Designing a minibinder for a tricalbin-1-related protein

The binder covers a surface made mostly of loops on the tricalbin-1-related protein of Anaeramoeba flamelloides, where charged and polar side chains lie among hydrophobic ones.

Target sequence: MTTQIQLEVYFHKARNLIPSDLMGKSDPYCKVLLEGKKLGTCKKKKKTLNPVWNERKSFKLKGTFEELYHKHVSINVMDWDMISRDDFIGSWKGIQLCELPPNKEVQYIDKLTKVPQGSLNISLKLVTPKEVQTKWEEKKRKKRKDLEKKKRKALSRTKKSTN

Starting minibinder, 63 residues: SREAALAQAKAVVDILMRRFRGRIAKYQRLAREDGGNKKEYLGLIRETRRKMVRDRAILAAAQ

Backbone model:
């Protein structure tokens, strides 16, 4: 029986991407990164600054839920080039995997960073076995409880200081 | 506003110039290393330089 954790990505579209030159177009695709390392890509769309991919892919994630919980997923939009290195079009800053509710699809429509224009529309789904989902949700509850405890302790110190 | 649009266009052109310079450097290296395709690489350099001149002129005309 597999305990495989997967990241499912739905590559909807992007809009108003920077061009290859002021009168030209781009051949954009998304590159999905986990802690800066490539998980995979969608297929490029030719000669457009407003690509509509409508492409869904799943990527197997190596590691246990504990190893993956805090890892950061991000997306770089790239301009495909046959001869030279693909150009950077923009970055979706991303999230930690723990921000995703297990087995639920979450849509993100965000401006690209590190560039003056462009936006990306994608959805993410952290696909887990039921046992992993339970542990993931328990860890989130524990973190919330610890945060509330720290808040109460900080308020208590502030009260003593003013008394 | 017109000032904000010009600033954005300038930022885009700055990115494009860095890309064009990087491509030219790569094509120059390939022209030296892959002599069988040297003519193609020199053609790509010429085209890239033409785009650089044109894109700068477009930005200048908008100011």
């Amino acid at each position: 029986m597999t305990t495989q954790i997967q990241l499912e990505v739905y590559f909807h579209k992007a809009r108003n991407l920077i061009p290859s030159d002021l009168m030209g177009k781009s051949d954009p695709y998304c590159k999905v990164l986990l802690e800066g390392k490539k998980l995979g890509t969608c297929k490029k769309k030719k000669k457009t600054l407003n690509p509509v991919w409508n492409e869904r892919k799943s990527f197997k994630l190596k590691g246990t839920f504990e190893e993956l919980y805090h890892k950061h997923v991000s997306i770089n939009v790239m301009d495909w080039d046959m001869i030279s290195r693909d150009d950077f079009i923009g970055s979706w800053k991303g999230i930690q995997l723990c921000e995703l509710p297990p087995n639920k699809e979450v849509q993100y429509i965000d401006k690209l960073t590190k560039v003056p224009q462009g936006s990306l529309n994608i959805s993410l789904k952290l696909v887990t076995p039921k046992e992993v989902q339970t542990k993931w949700e328990e860890k989130k509850r524990k973190k919330r409880k610890d945060l509330e405890k720290k808040k109460r302790k900080a308020l208590s110190r502030t009260k003593k200081s003013t008394n | 506003s017109r000032e904000a649009a010009l600033a954005q266009a300038k930022a885009v052109v700055d990115i494009l110039m860095r890309r064009f310079r990087g491509r030219i450097a790569k094509y120059q290296r390939l022209a030296r290393e892959d002599g069988g395709n040297k003519k193609e690489y020199l053609g790509l350099i010429r085209e890239t330089r033409r785009k650089m001149v044109r894109d700068r002129a477009i930005l200048a005309a908008a100011q």

All structures and outcomes here are computed predictions, with no laboratory measurement behind them. Each candidate is made from and compared with the current lead, initially the starting design.

If L16V, in binder helix 1, were the only difference from the current lead, would predicted binding remain the same?

Result: No, it would decrease. Leucine rests against target D21 and L22, whereas valine reaches only D21, and binder K51 also stops packing against D21. Valine seems too short for this site.

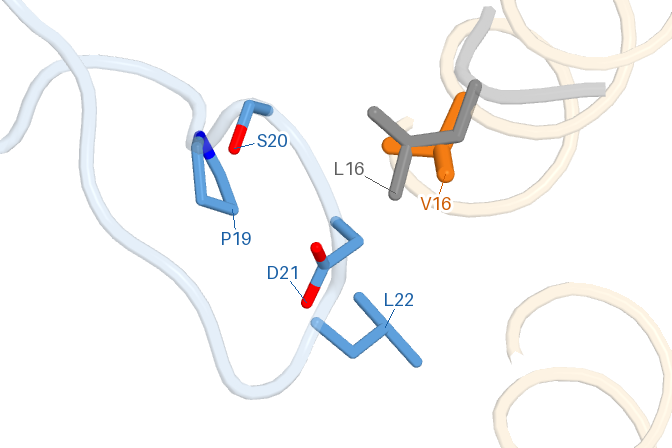
L16V beside target P19, S20, D21 and L22, with the old side chain gray, the new one orange and target residues blue. In every panel, a dashed line is a polar contact in that particular model; the discussion ignores those that don't recur across predictions.

Could you tell me whether V13M, in helix 1, improves predicted affinity?

Result: No, predicted affinity drops. Either side chain meets target L22, but binder K51 loses its packing against target D21. The longer methionine may shift the fit nearby.

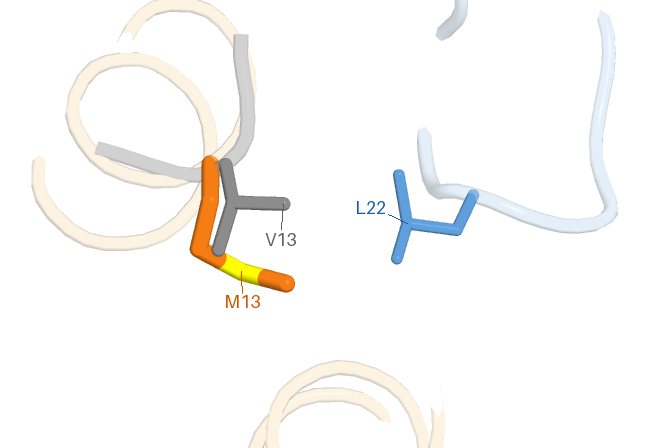
V13M beside target L22.

Would Q8Y, early in helix 1, disrupt modelled binding?

Result: Yes, modelled binding weakens. Glutamine hydrogen-bonds to target Q117. Tyrosine gives up that bond and merely grazes target P116, while binder V12 loses its contact with the proline.

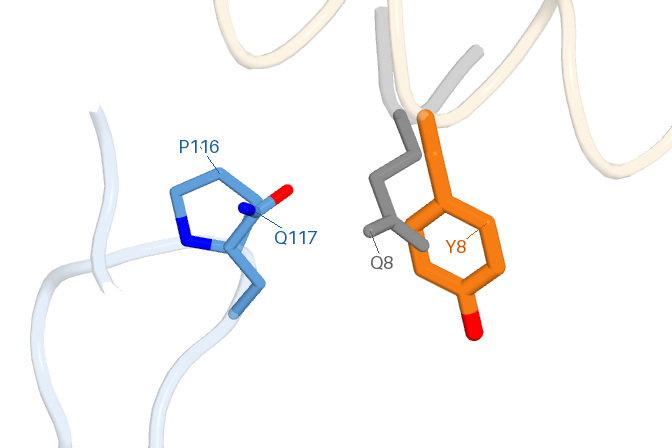
Q8Y beside target P116 and Q117.

If V13A in helix 1 and R54Q in helix 2 were the only changes, would computed binding stay the same?

Result: No, it would fall. Alanine only brushes target L22, where valine fits closely, and glutamine loses arginine's salt bridge to target D21 and packing against M23. Elsewhere, binder L16 and D55 gain contacts while R19 and K26 lose some. Neither mutation can be blamed individually.

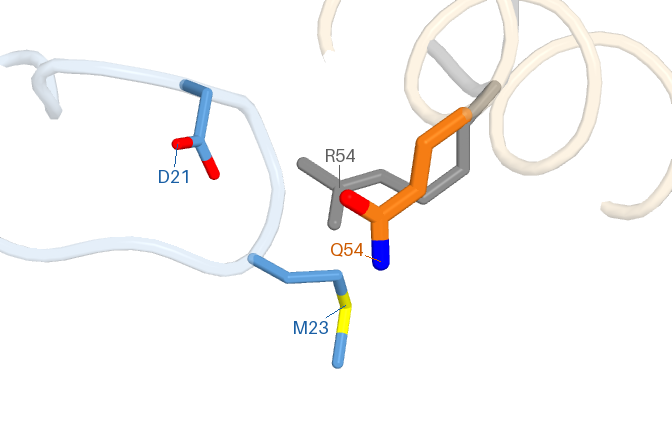
R54Q beside target D21 and M23.

Can you say whether L16K improves the expected affinity?

Result: No, expected affinity drops sharply. No reliable bound arrangement emerges, so the new contacts are unknown. Putting a charge where leucine nestles against target D21 and L22 is plausibly costly, even with an acid nearby.

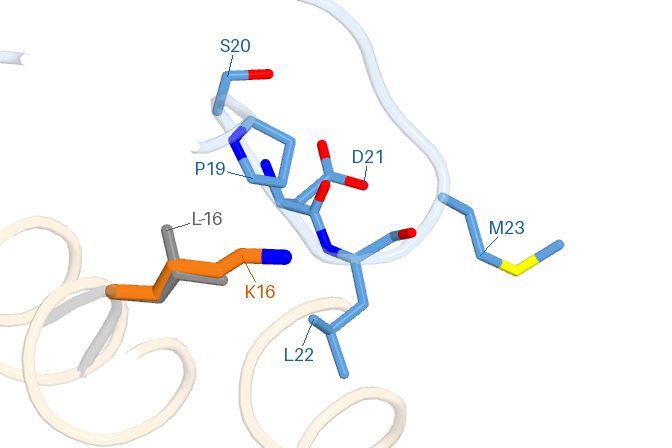
L16K laid onto the current lead's pose, beside target P19 through M23.

Would K26S, in helix 1, together with R54L disrupt predicted binding?

Result: Yes, it is predicted to weaken. Serine loses lysine's hydrogen bond to the target I83 backbone and its contact with S84. Leucine keeps neither arginine's salt bridge to target D21 nor its contact with M23. Binder D55 gains packing against D21, apparently too little to compensate. Either mutation, or both, could be responsible.

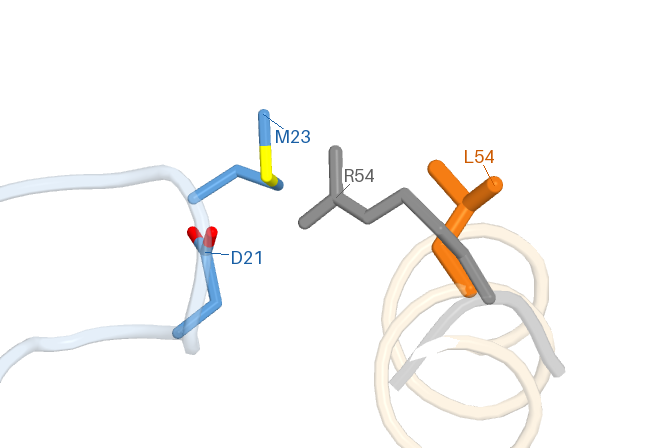
R54L beside target D21 and M23.

If I58W, in helix 2, were the only difference, would modelled binding be unchanged?

Result: No, it would decrease. Isoleucine lies across target L22 and M23, but tryptophan contacts only L22. The broad, rigid ring probably fits this hydrophobic patch less well.

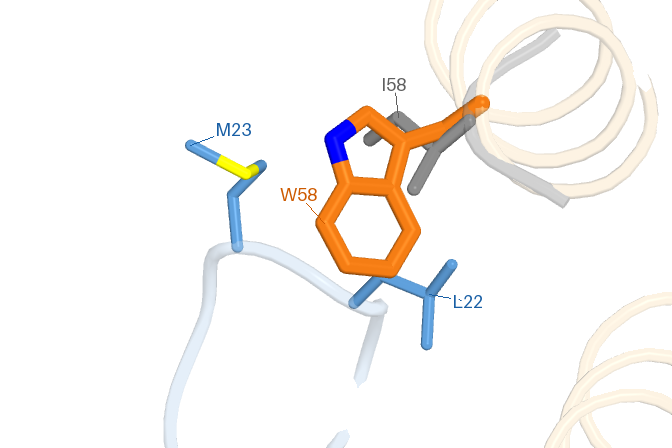
I58W beside target L22 and M23.

Could you tell me whether K26Q plus K51H, in helix 2, improves computed affinity?

Result: No, computed affinity falls. Q26 keeps lysine's contacts and adds a hydrogen bond to the target R85 backbone. H51 trades packing and a salt bridge with target D21 for a hydrogen bond. Losing that charge pair may explain the decline, though neither mutation is tested alone.

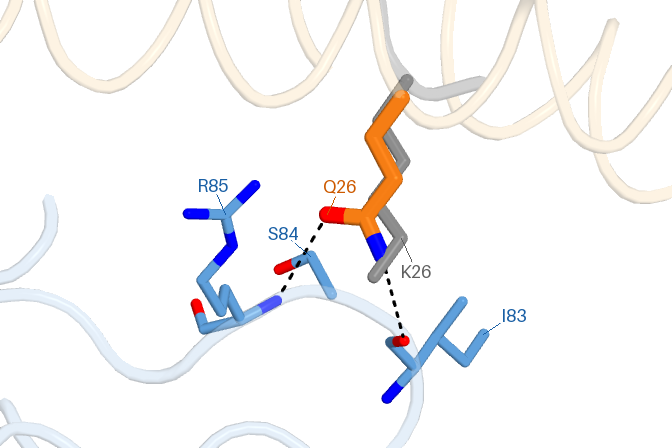
K26Q beside target I83, S84 and R85.

Would L16H combined with K26T disrupt predicted binding?

Result: Yes, predicted binding suffers badly, and the binder cannot be placed reliably enough to assign contacts. The resemblance to L16K suggests that a polar residue beside target L22 is the problem, but K26T may contribute. The starting design remains the current lead.

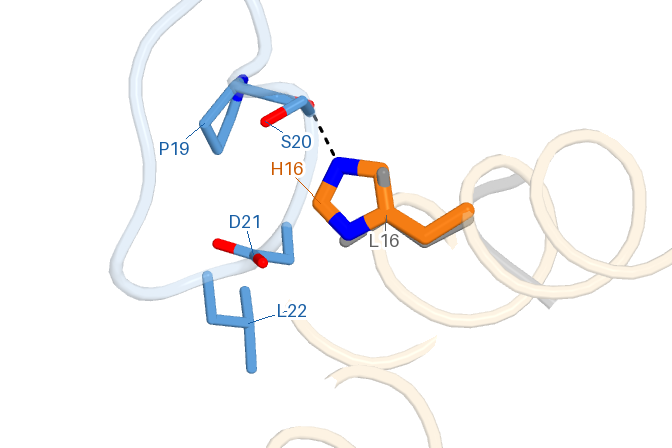
L16H beside target P19, S20, D21 and L22.

If Q8H and R23K, both in helix 1, were the only differences, would expected binding remain the same?

Result: No, it would increase, and this candidate becomes the current lead. H8 preserves the hydrogen bond to target Q117 and adds packing against P116 and Q117. K23 retains the salt bridge to target D87 and adds a hydrogen bond to S84, although binder R19 loses contact with target I18. The gain cannot be assigned to either mutation alone.

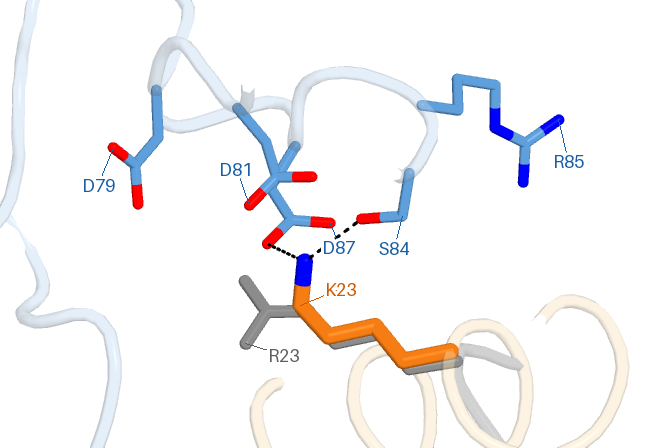
R23K beside target D81, S84, R85 and D87.

Can you say whether R19H, in helix 1, improves predicted affinity?

Result: Yes, predicted affinity improves, and R19H is carried forward. Histidine keeps arginine's packing against target D87 and its hydrogen bond to the F88 backbone. The bond to the target P19 backbone disappears, as does binder K26's bond to target I83, so the contacts do not explain the gain.

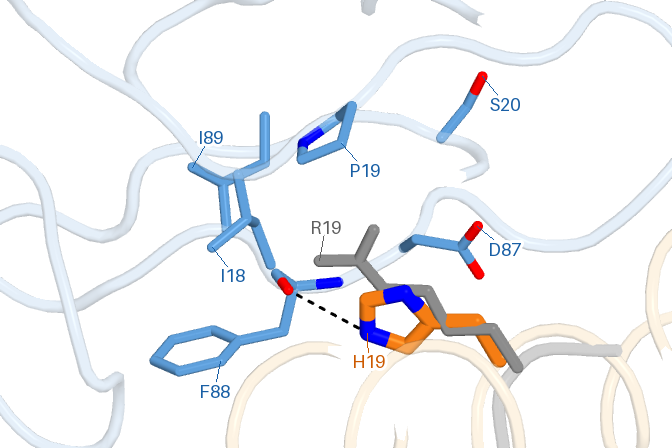
R19H beside target I18, P19, D87 and F88.

Would K26D disrupt modelled binding?

Result: No, it enhances modelled binding and joins the current lead. Lysine at this stage only rests against target S84. Aspartate keeps that contact and engages target R85 through packing, a backbone hydrogen bond and a salt bridge. The backbone of binder G22 also bonds to R85. Facing this arginine with an opposite charge likely accounts for the improvement.

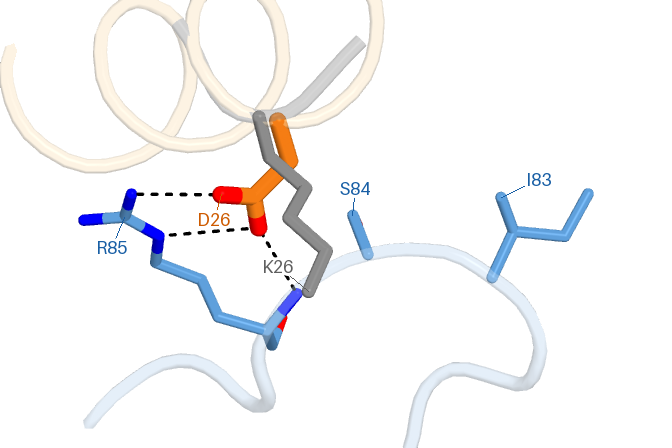
K26D beside target I83, S84 and R85.

If H19K were the only change to the current lead, would computed binding hold steady?

Result: No, it would decrease greatly. Lysine still touches target D87 but lacks histidine's bond to the F88 backbone. Binder G22 loses its bond to target R85, while binder K23 and D26 lose packing against target S84 and R85, respectively. Histidine may help seat this whole stretch of helix.

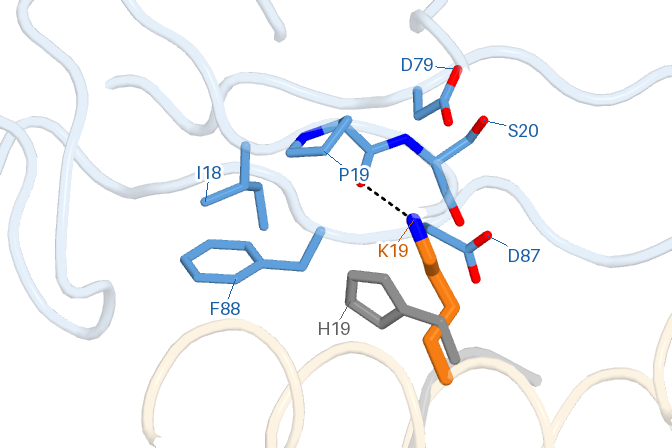
H19K beside target I18, P19, D87 and F88.

Could you tell me whether F20S, in helix 1, improves expected affinity?

Result: No, expected affinity falls steeply. Phenylalanine lies against target D21, while serine makes no lasting contact. Binder K51 and R54 lose their salt bridges to D21, and binder V13 leaves target L22, suggesting that the ring supports the surrounding interface.

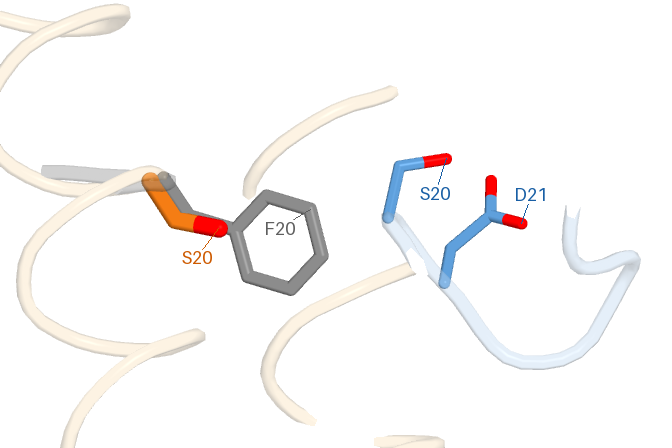
F20S beside target S20 and D21.

Would D55E, in helix 2, disrupt predicted binding?

Result: Yes, predicted binding is much weaker. Both acids touch target L22 and hydrogen-bond to its backbone, but glutamate also presses against the like-charged target D21. Binder V12, K51 and R54 lose packing against target P116, D21 and M23, respectively. The extra length probably brings crowding and repulsion.

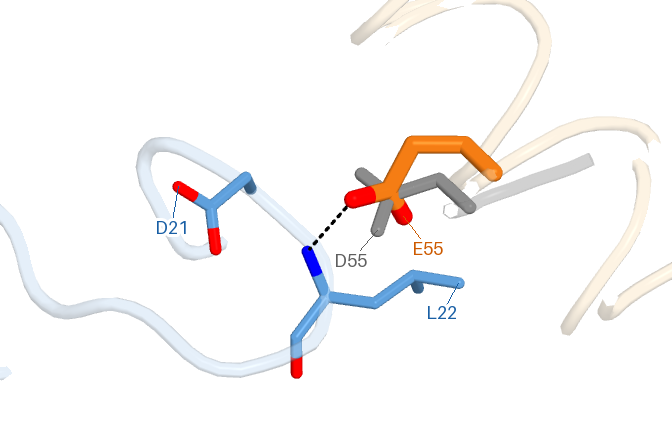
D55E beside target D21 and L22.

If K23H were the only difference, would modelled binding remain the same?

Result: Yes, it would stay about the same, and the current lead keeps K23. In that design, lysine forms salt bridges with target D81 and D87, and both touches and hydrogen-bonds to S84. Histidine packs against S84 and D87 and hydrogen-bonds to D87, which may offset the lost charge pairs.

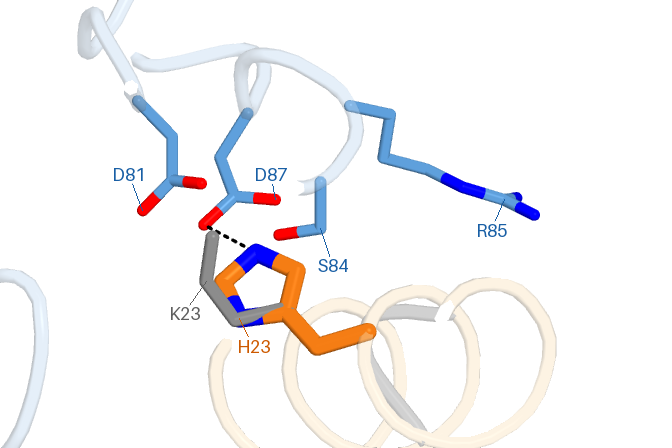
K23H beside target D81, S84, R85 and D87.

The best design overall carries Q8H, R19H, R23K and K26D, and is predicted to bind far better than the starting design.

Final sequence: SREAALAHAKAVVDILMRHFRGKIADYQRLAREDGGNKKEYLGLIRETRRKMVRDRAILAAAQ

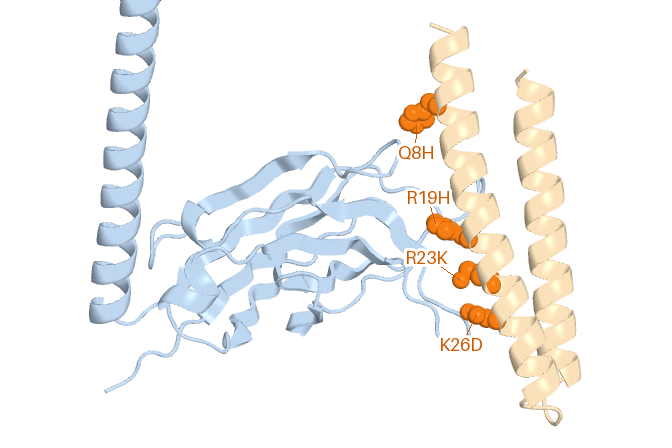
The final complex, with the target pale blue, the binder pale orange and side chains that differ from the start as orange spheres.

Around target D21, L22 and M23, the predictions favor well-fitted hydrophobic side chains at binder V13, L16, F20 and I58. They also favor positive K51 and R54 paired with target D21, though these are only varied alongside other mutations, and a short D55 bonding to the target L22 backbone.

Along target D81 through F88, the favored binder has histidine at 19 to reach the F88 backbone, lysine or histidine at 23 beside D87, and aspartate at 26 facing R85. Binder A11, V12 and I15 cover target P116, with a hydrogen-bonding residue at 8, such as histidine, meeting target Q117.

On the binder, the predictions argue against shortening or charging L16, stripping the ring from F20, placing lysine at 19, lengthening D55, or adding the bulk of tyrosine at 8, methionine at 13 or tryptophan at 58.